Side-chain changes in a nanobody against a Cytobacillus repeat protein

One lysine stood out on the helical face of the target, a tetratrico peptide repeat group 5 domain-containing protein from Cytobacillus. In the starting model, a 118-residue nanobody met it with a cluster of acidic side chains. All structures and changes in binding described here were predicted by computation, and none was measured.

Target sequence: MQDEIMEALRLRKQGEWLLSNQLFLKMLESFPDDANLLYQSAWSYDLLGEERKAVPLYEKAIQKGLKEDLEGAYIGLGSTLRTLGEYEKSKAVLEEGFHQFPHNGALVTFLAMTLYNLGEHELAMNHLLRLLANTSRDESITAYQEAIHFYREQLNKTWE

Starting nanobody: EVKLVESGGGLVQPGGSLRLSCAASGFTSSRPDMGWYRQTPGKQRDLVADILKQGYMIYGDSVKGRFTISRDNTKNTVYLQMNSLKPEDTAVYYCAAEGGPKAPNAYWGQGTQVTVSS

Predicted complex (target, then binder):
């Protein structure tokens, strides 16, 4: 199994996405509940643009206790659901990912995109401004870090 | 800002060895896949070696058995030990860092020249 996984990943890195997908699916026949194989197979479908086939494999990978790169599985599933227009499911997945990995800026970024699609614009901005203030290395932004935090929770407020 | 800085390239005789280093900075949340690709003029970049975030190590067919990739997680640095070098190994070697799903852009260094010549 390890040699076959390495070959499938090598094919992916070389851009041979169809051959890579085929190898992962073959391995999955022998090990149908292996969380990493489920995850890698889902990813290989995403690379091929087969989003509807990717979703159940991502879901099963998480259900079967994927440990390594679980952040990637939440991002992959959440973003794929969003591209399919499954915004409420996407939100639920990305919120769970963000709860477990609150330091992952990509998770909250994809969550904000889904919140935009749901019309929850204030919450989306709150998340993005918090991320910007906390992670920027642009000194012109960090100089305003406290102000950004102050305004992000009250974007609609006016002062007279 | 993500930055990849390669070092260790140079001129070496056939049969010789070189060790390339790639220091990564600017990654904030996860440890990416990191590895090496090489390119000769007029050709596409070829996979040389990659070490995945899961710990798997991948090699191109032409270097398997001669090159070894390793990672120092404490320094966020990846190394390529190149042994038994051949003139065909002459190329610009690029460090690359890749992410997971929905991360289609690879980060690339500027490249370091390796020349294997008598």
């Amino acid at each position: 199994m390890q040699d076959e996984i390495m070959e499938a990943l090598r094919l992916r890195k070389q851009g041979e996405w169809l051959l890579s997908n085929q190898l992962f699916l073959k391995m999955l026949e022998s090990f149908p509940d292996d969380a990493n194989l489920l995850y890698q197979s889902a990813w290989s479908y995403d690379l091929l643009g087969e989003e509807r086939k990717a979703v159940p494999l991502y879901e099963k990978a998480i259900q079967k206790g994927l440990k390594e790169d679980l952040e990637g599985a939440y991002i992959g599933l959440g973003s794929t659901l969003r591209t399919l227009g499954e915004y409420e499911k996407s939100k639920a997945v990305l919120e769970e990912g963000f709860h477990q990995f609150p330091h992952n800026g990509a998770l909250v970024t994809f969550l904000a995109m889904t919140l935009y699609n749901l019309g929850e614009h204030e919450l989306a901005m709150n998340h993005l401004l918090r991320l910007l203030a906390n992670t920027s290395r642009d000194e012109s932004i960090t100089a305003y870090q406290e102000a950004i935090h102050f305004y992000r929770e009250q974007l609609n407020k006016t002062w007279e | 800002e993500v930055k990849l800085v390669e070092s260790g390239g140079g001129l070496v005789q056939p049969g010789g060895s070189l060790r390339l280093s790639c220091a990564a900075s600017g990654f904030t949340s996860s440890r990416p896949d990191m590895g090496w690709y090489r390119q000769t003029p007029g050709k596409q970049r070829d996979l040389v070696a990659d070490i995945l975030k899961q710990g798997y190590m991948i090699y191109g067919d032409s270097v398997k058995g001669r090159f070894t990739i390793s990672r120092d997680n404490t320094k966020n640095t990846v190394y390529l030990q190149m042994n038994s070098l051949k003139p065909e190994d002459t190329a610009v070697y690029y460090c690359a860092a890749e992410g997971g799903p929905k991360a289609p852009n690879a980060y690339w260094g500027q490249g370091t020249q390796v020349t294997v010549s008598s």

Numbering is sequential along each chain and follows no antibody scheme. The lysine, target Lys13, formed salt bridges with binder Asp33, Asp50 and Glu98, from the loops CDR1, CDR2 and CDR3 respectively. Each variant was made from the best nanobody so far, called the parent.

Judged against the parent, Gly26→Thr conferred essentially no change in predicted binding. This CDR1 glycine only grazed target Arg137, and threonine found no steady partner, suggesting a position at the fringe of the interface. The change was not kept.

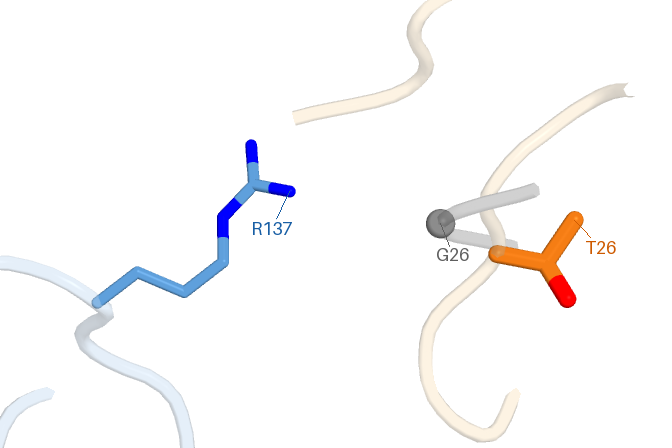
Gly26→Thr near target Arg137, with the old side chain gray, the new one orange and the target's residues blue. Only one of the repeated predictions is pictured each time, with dashes for its possible hydrogen bonds; the text counts only contacts that most of the models share.

The predicted effect of Leu52→Trp/Lys53→Val on binding was favorable, and this variant became the parent. In CDR2, Leu52 had rested on target Leu9, whereas the larger tryptophan also reached target Ile5, Met6 and Asn36. Valine gave up Lys53's salt bridge to target Asp69 and only brushed target Glu68. The nanobody also shifted, so that binder Arg31 paired with target Asp69 and binder Glu98 with target Arg12. The gain could not be assigned to either change alone.

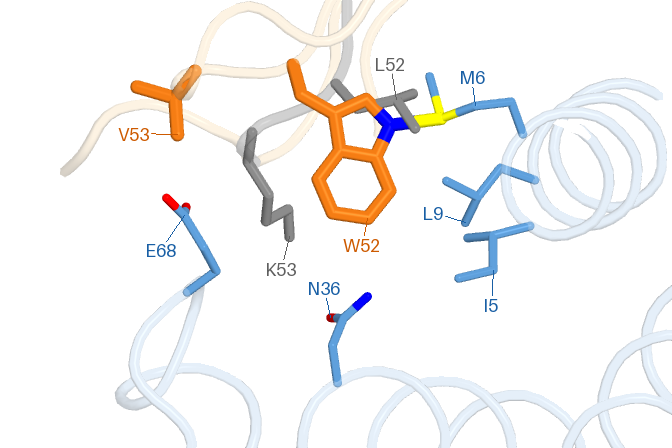
Leu52→Trp/Lys53→Val with target Ile5, Met6, Leu9, Asn36 and Glu68, the old binder laid onto the new pose.

When introduced into this binder, Asp33→Asn/Gly100→Asn had little effect on modelled binding, so the parent stayed. In CDR1, the neutral amide at position 33 replaced a salt bridge to target Lys13 with a hydrogen bond. In CDR3, Asn100 skimmed target Trp43 as glycine had, along with target Asp69 and Gly72. The charge at position 33 therefore seemed dispensable in this setting.

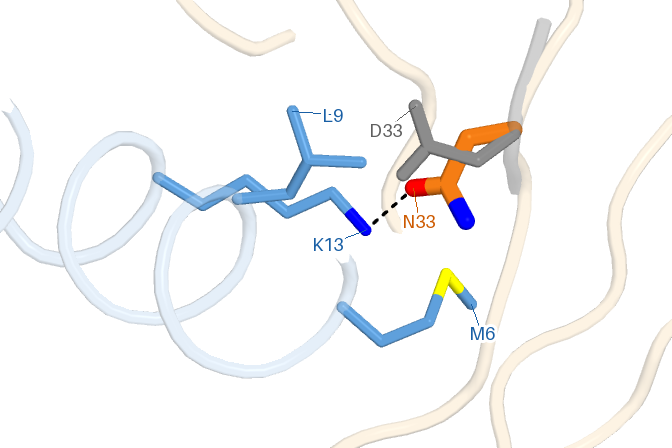
Asp33→Asn with target Met6, Leu9 and Lys13.

The Lys102→Thr/Ala106→Val variant was predicted to bind worse and was set aside. Lys102 in CDR3 had formed a salt bridge with target Asp46 and a hydrogen bond with target Thr80, while lying along target Ile75, Gly76 and Ser79. Threonine kept only the Ile75 contact. Position 106 touched target Lys13 before and after, making the lost lysine the likelier cause, although the pair did not isolate it.

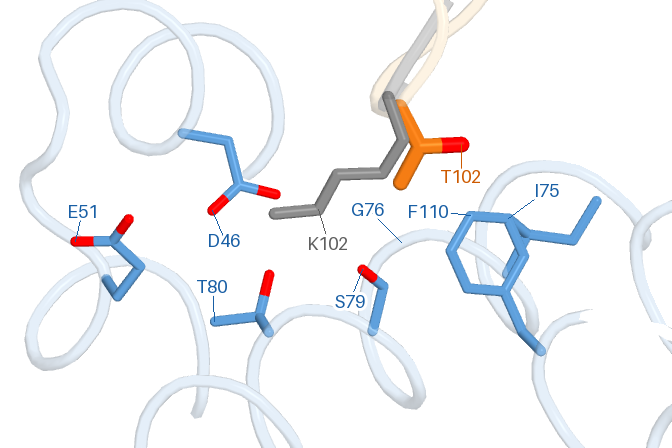
Lys102→Thr with target Asp46, Ile75, Gly76, Ser79 and Thr80.

Lys102→His compromised predicted affinity and was dropped. Histidine hydrogen-bonded to target Asp46, Ser79 and Thr80, but the salt bridge and the contact with target Ile75 disappeared. Histidine is shorter than lysine and mostly uncharged at neutral pH, so hydrogen bonds apparently could not replace a positive charge on a long arm.

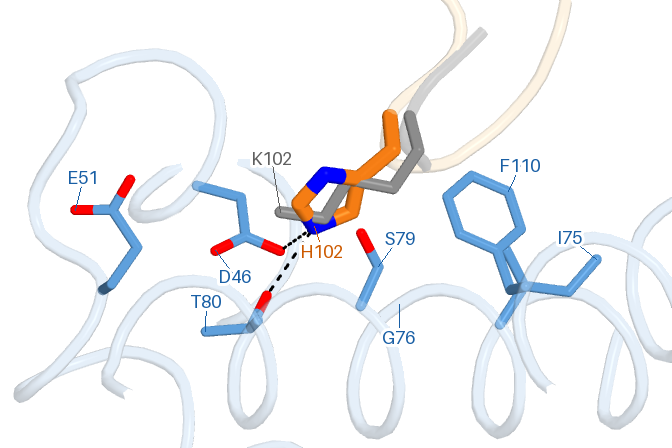
Lys102→His with target Asp46, Gly76, Ser79 and Thr80.

Compared with the parent, Pro101→Tyr greatly diminished predicted binding. This CDR3 proline had nestled against target Tyr39, Trp43, Gly72 and Gly76, where aromatic rings and helix glycines offer a close fit for a compact nonpolar ring. With tyrosine the nanobody could not be placed reliably, so a poor fit in that pocket was only an inference.

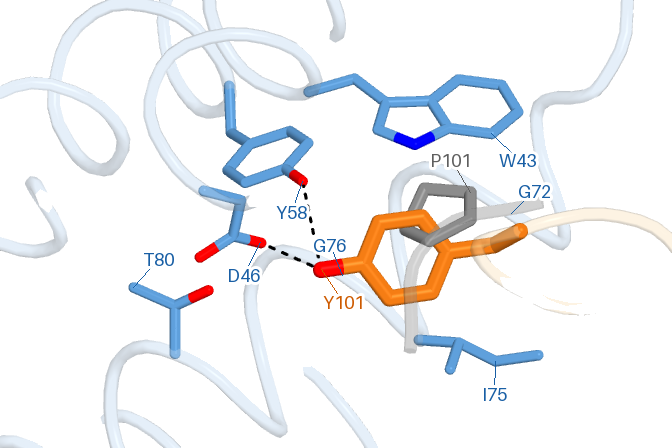
Pro101→Tyr with target Trp43, Tyr58, Gly72 and Gly76.

The computed effect of Asn105→Tyr on binding was strongly unfavorable. Asn105, also in CDR3, had hydrogen-bonded to the backbone of target Arg12 and leaned on target Trp17. The variant had no dependable position on the target. A large ring probably could not reproduce the small amide's approach to the backbone.

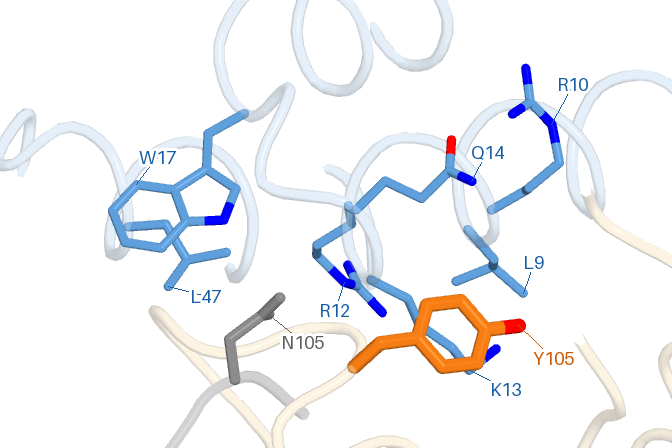
Asn105→Tyr laid onto the earlier design's pose, with target Arg12, Lys13 and Trp17.

In this binder, Ile58→Val improved predicted binding and was carried forward. The CDR2 side chain lost one carbon but lay against target Met6 just as before. The contacts did not explain the gain.

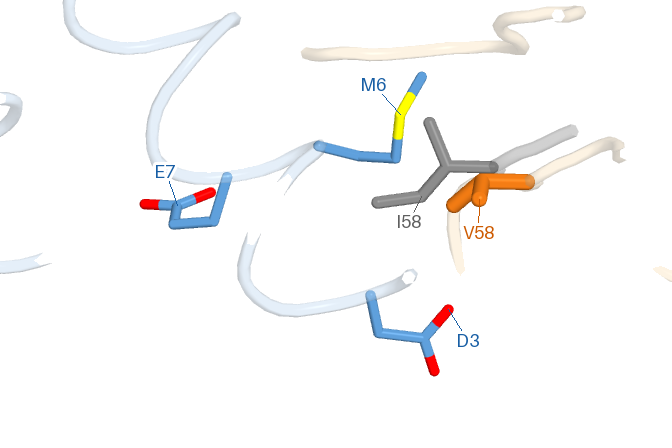
Ile58→Val with target Asp3, Met6 and Glu7.

The Glu98→Asp/Pro101→Val variant was expected to bind far worse and was not kept. Aspartate retained the salt bridge to target Arg12 and added one to target Lys13. Valine still touched target Tyr39, Trp43 and Gly72, but lost proline's contacts with target Tyr58 and Gly76. Binder Asn105 also let go of target Arg12 and Trp17. CDR3 may have rearranged, though neither change could be blamed alone.

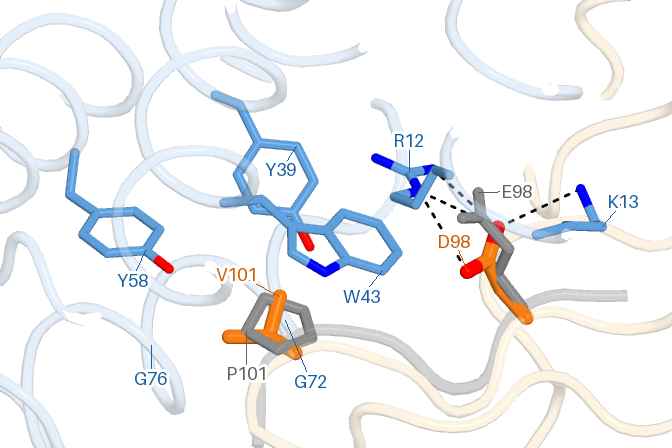
Glu98→Asp/Pro101→Val with target Arg12, Lys13, Tyr39, Trp43 and Tyr58.

Pro101→Met severely compromised predicted affinity. Proline's seat among target Tyr39, Trp43 and Tyr58 gave way to a complex too uncertain to interpret. Methionine is nonpolar but long and flexible, so hydrophobicity alone seemed insufficient here.

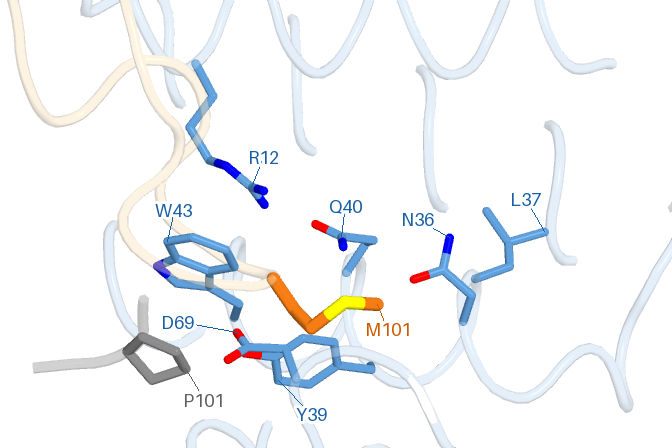
Pro101→Met laid onto the earlier design's pose, with target Tyr39, Gln40 and Trp43.

Relative to the parent, Pro101→Ser conferred much weaker predicted binding. No trustworthy arrangement emerged to compare with proline's fit in the aromatic pocket. Since serine is small, crowding was unlikely to explain every loss at this position. Proline's shape and its restraint of the backbone offered a more consistent explanation.

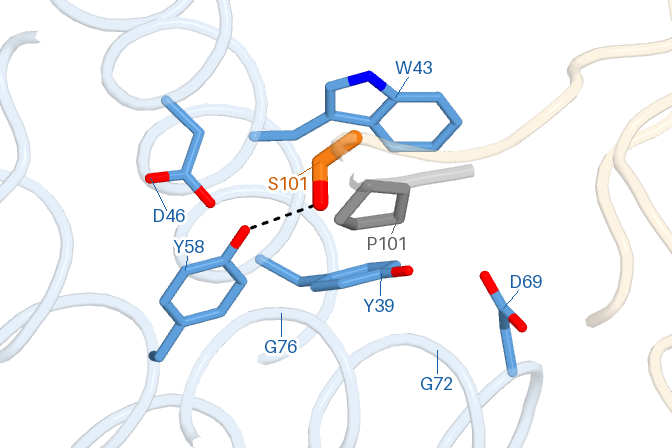
Pro101→Ser with target Tyr39, Trp43, Tyr58, Gly72 and Gly76.

For Pro32→Tyr, the modelled effect on binding was very unfavorable. Pro32 in CDR1 had sat against target Asp69, and the variant could not be positioned with confidence. That modest contact hardly explained so large a loss, but the proline may also have shaped its loop, or tyrosine may have been too bulky.

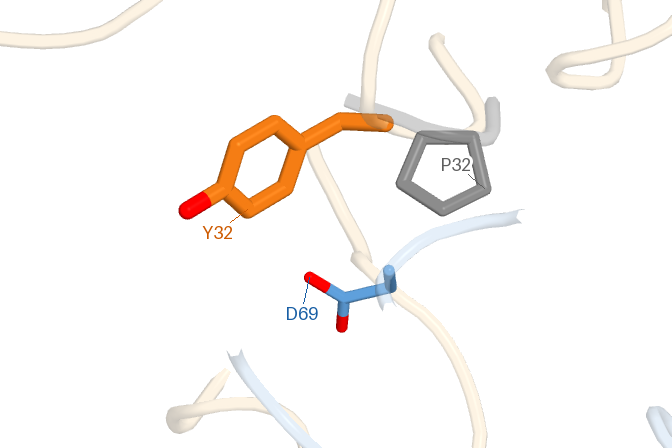
Pro32→Tyr laid onto the earlier design's pose, with target Asp69.

Introducing Lys102→Gly greatly impaired predicted binding. Without a side chain, position 102 lost the salt bridge to target Asp46 and its contacts along the target helix from Ile75 to Thr80, leaving only a faint touch on target Phe110. Glycine may also have loosened the loop. This single change showed how much the predictions depended on the lysine.

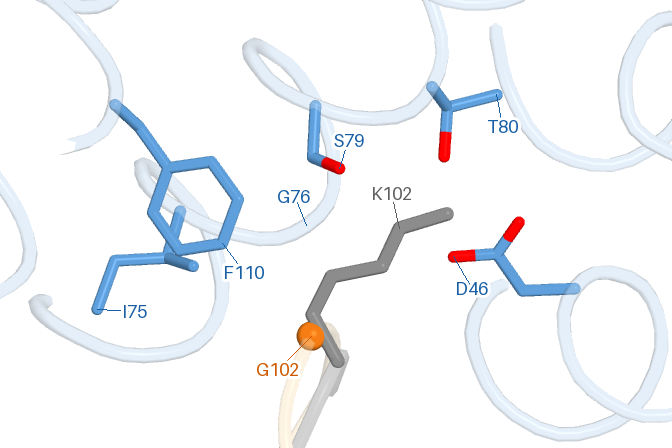
Lys102→Gly with target Asp46, Ile75, Thr80 and Phe110.

The Pro101→Asn variant was predicted to bind far worse. Asparagine stayed against target Trp43 and hydrogen-bonded to target Tyr39 and the backbone of target Gly72, but no longer reached target Tyr58 or Gly76. Binder Lys102 lost its contact with target Ile75, and binder Asn105 its bond to target Arg12. The new polar contacts apparently did not repay the loss of proline's fit.

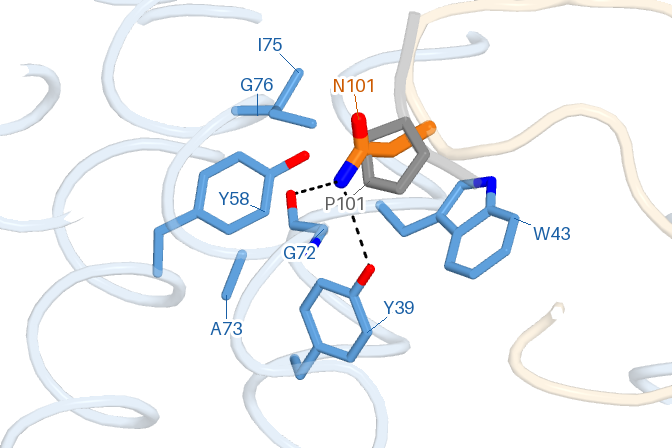
Pro101→Asn with target Tyr39, Trp43, Tyr58, Gly72 and Gly76.

Pro32→Arg/Lys102→Met sharply reduced computed affinity, leaving the parent in place. The pair removed both the proline beside target Asp69 and the charge facing target Asp46, and the resulting complex was too uncertain for new contacts to be read. Other single changes at each position had already been costly, so either could have contributed.

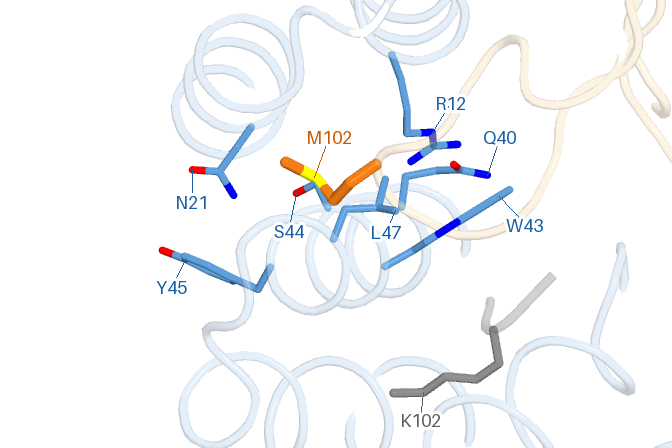
Lys102→Met laid onto the earlier design's pose, with target Arg12, Trp43 and Leu47.

Against the parent, Trp52→Thr conferred improved predicted binding and was kept. Tryptophan had covered target Met6, Leu9 and Asn36, whereas threonine touched only Met6. The smaller footprint did not explain the gain, but it showed that a large ring was unnecessary here, even though it had arrived in a favorable pair.

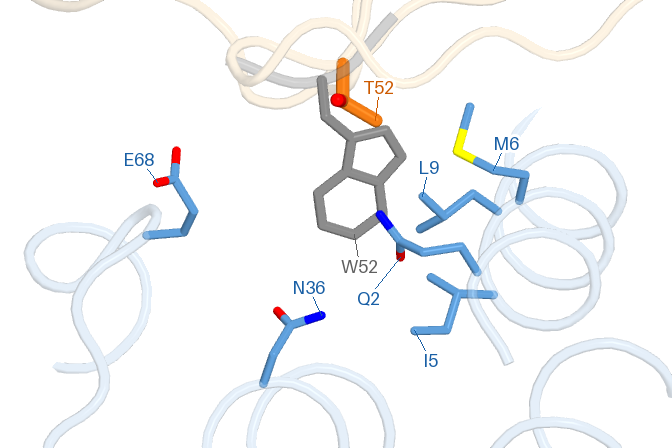
Trp52→Thr with target Met6, Leu9 and Asn36.

The predicted effect of Glu98→Ile on binding was favorable, and this variant became the parent. Glutamate had paired with target Arg12 and touched target Trp43. Isoleucine gave up the salt bridge and fitted against target Leu9, Arg12, Lys13 and Trp43, while binder Tyr37 in the framework gained a hydrogen bond to target Lys13. Arginine and lysine have long hydrocarbon stems, so this patch probably suited a nonpolar group better than a carboxylate, which is costly to remove from water.

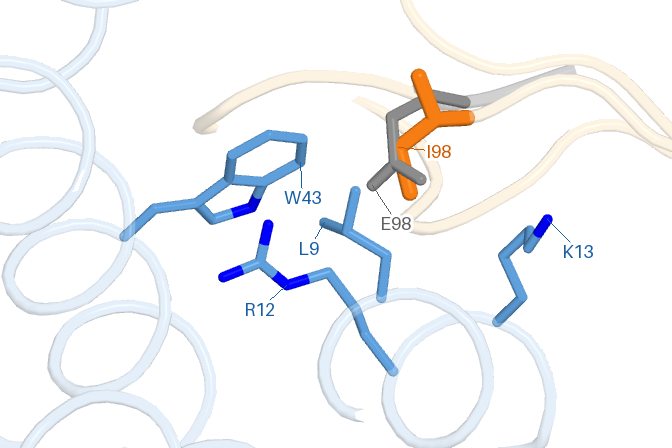
Glu98→Ile with target Leu9, Arg12, Lys13 and Trp43.

Placed in this binder, Asp50→Glu/Tyr56→Lys severely impaired modelled binding and was discarded. In CDR2, Asp50 had paired with target Lys13 and touched target Met6. Tyr56 had lain across target Gln2, Asp3 and Met6, hydrogen-bonding to that aspartate. The variant gave no reliable structure of the complex, and the effects of lengthening the acid and removing the ring could not be separated.

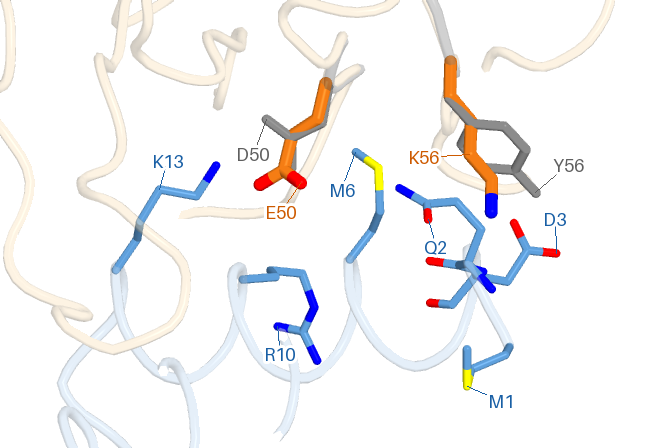
Asp50→Glu/Tyr56→Lys laid onto the earlier design's pose, with target Gln2, Asp3, Met6 and Lys13.

The best design overall carried Leu52→Thr/Lys53→Val/Ile58→Val/Glu98→Ile relative to the start. It was predicted to bind far better than the starting nanobody, with a confidently modelled interface.

Final nanobody: EVKLVESGGGLVQPGGSLRLSCAASGFTSSRPDMGWYRQTPGKQRDLVADITVQGYMVYGDSVKGRFTISRDNTKNTVYLQMNSLKPEDTAVYYCAAIGGPKAPNAYWGQGTQVTVSS

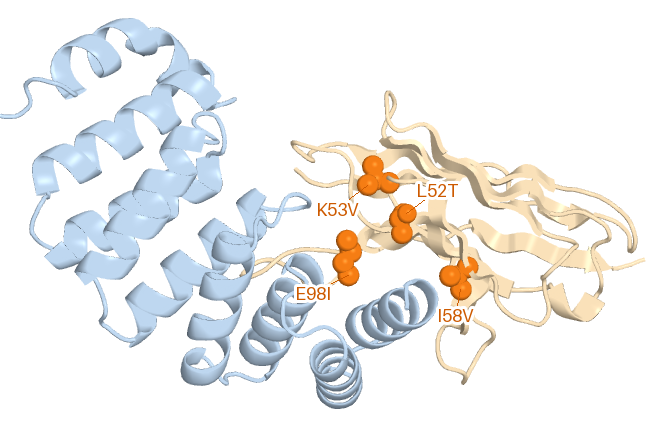
The whole final complex, with the target pale blue, the binder pale orange and the side chains that differ from the start as orange spheres.

Against this target, the predictions favored an interface anchored by CDR3. They called for proline at binder position 101 against target Tyr39, Trp43 and Tyr58, and a long, positive lysine at 102 reaching target Asp46. They also preferred a small amide to tyrosine at binder position 105, beside the backbone of target Arg12, and nonpolar isoleucine to glutamate at position 98.

Around that anchor, the predictions favored small branched side chains at binder positions 52 and 58, next to target Met6, and keeping binder Pro32. Binder Asp50 facing target Lys13 and binder Tyr56 over the target's first helix also looked worth preserving, although they were only changed together. The changes to avoid were replacing proline at binder position 101, shortening or neutralizing the lysine at 102, and putting a bulky ring at 32 or 105.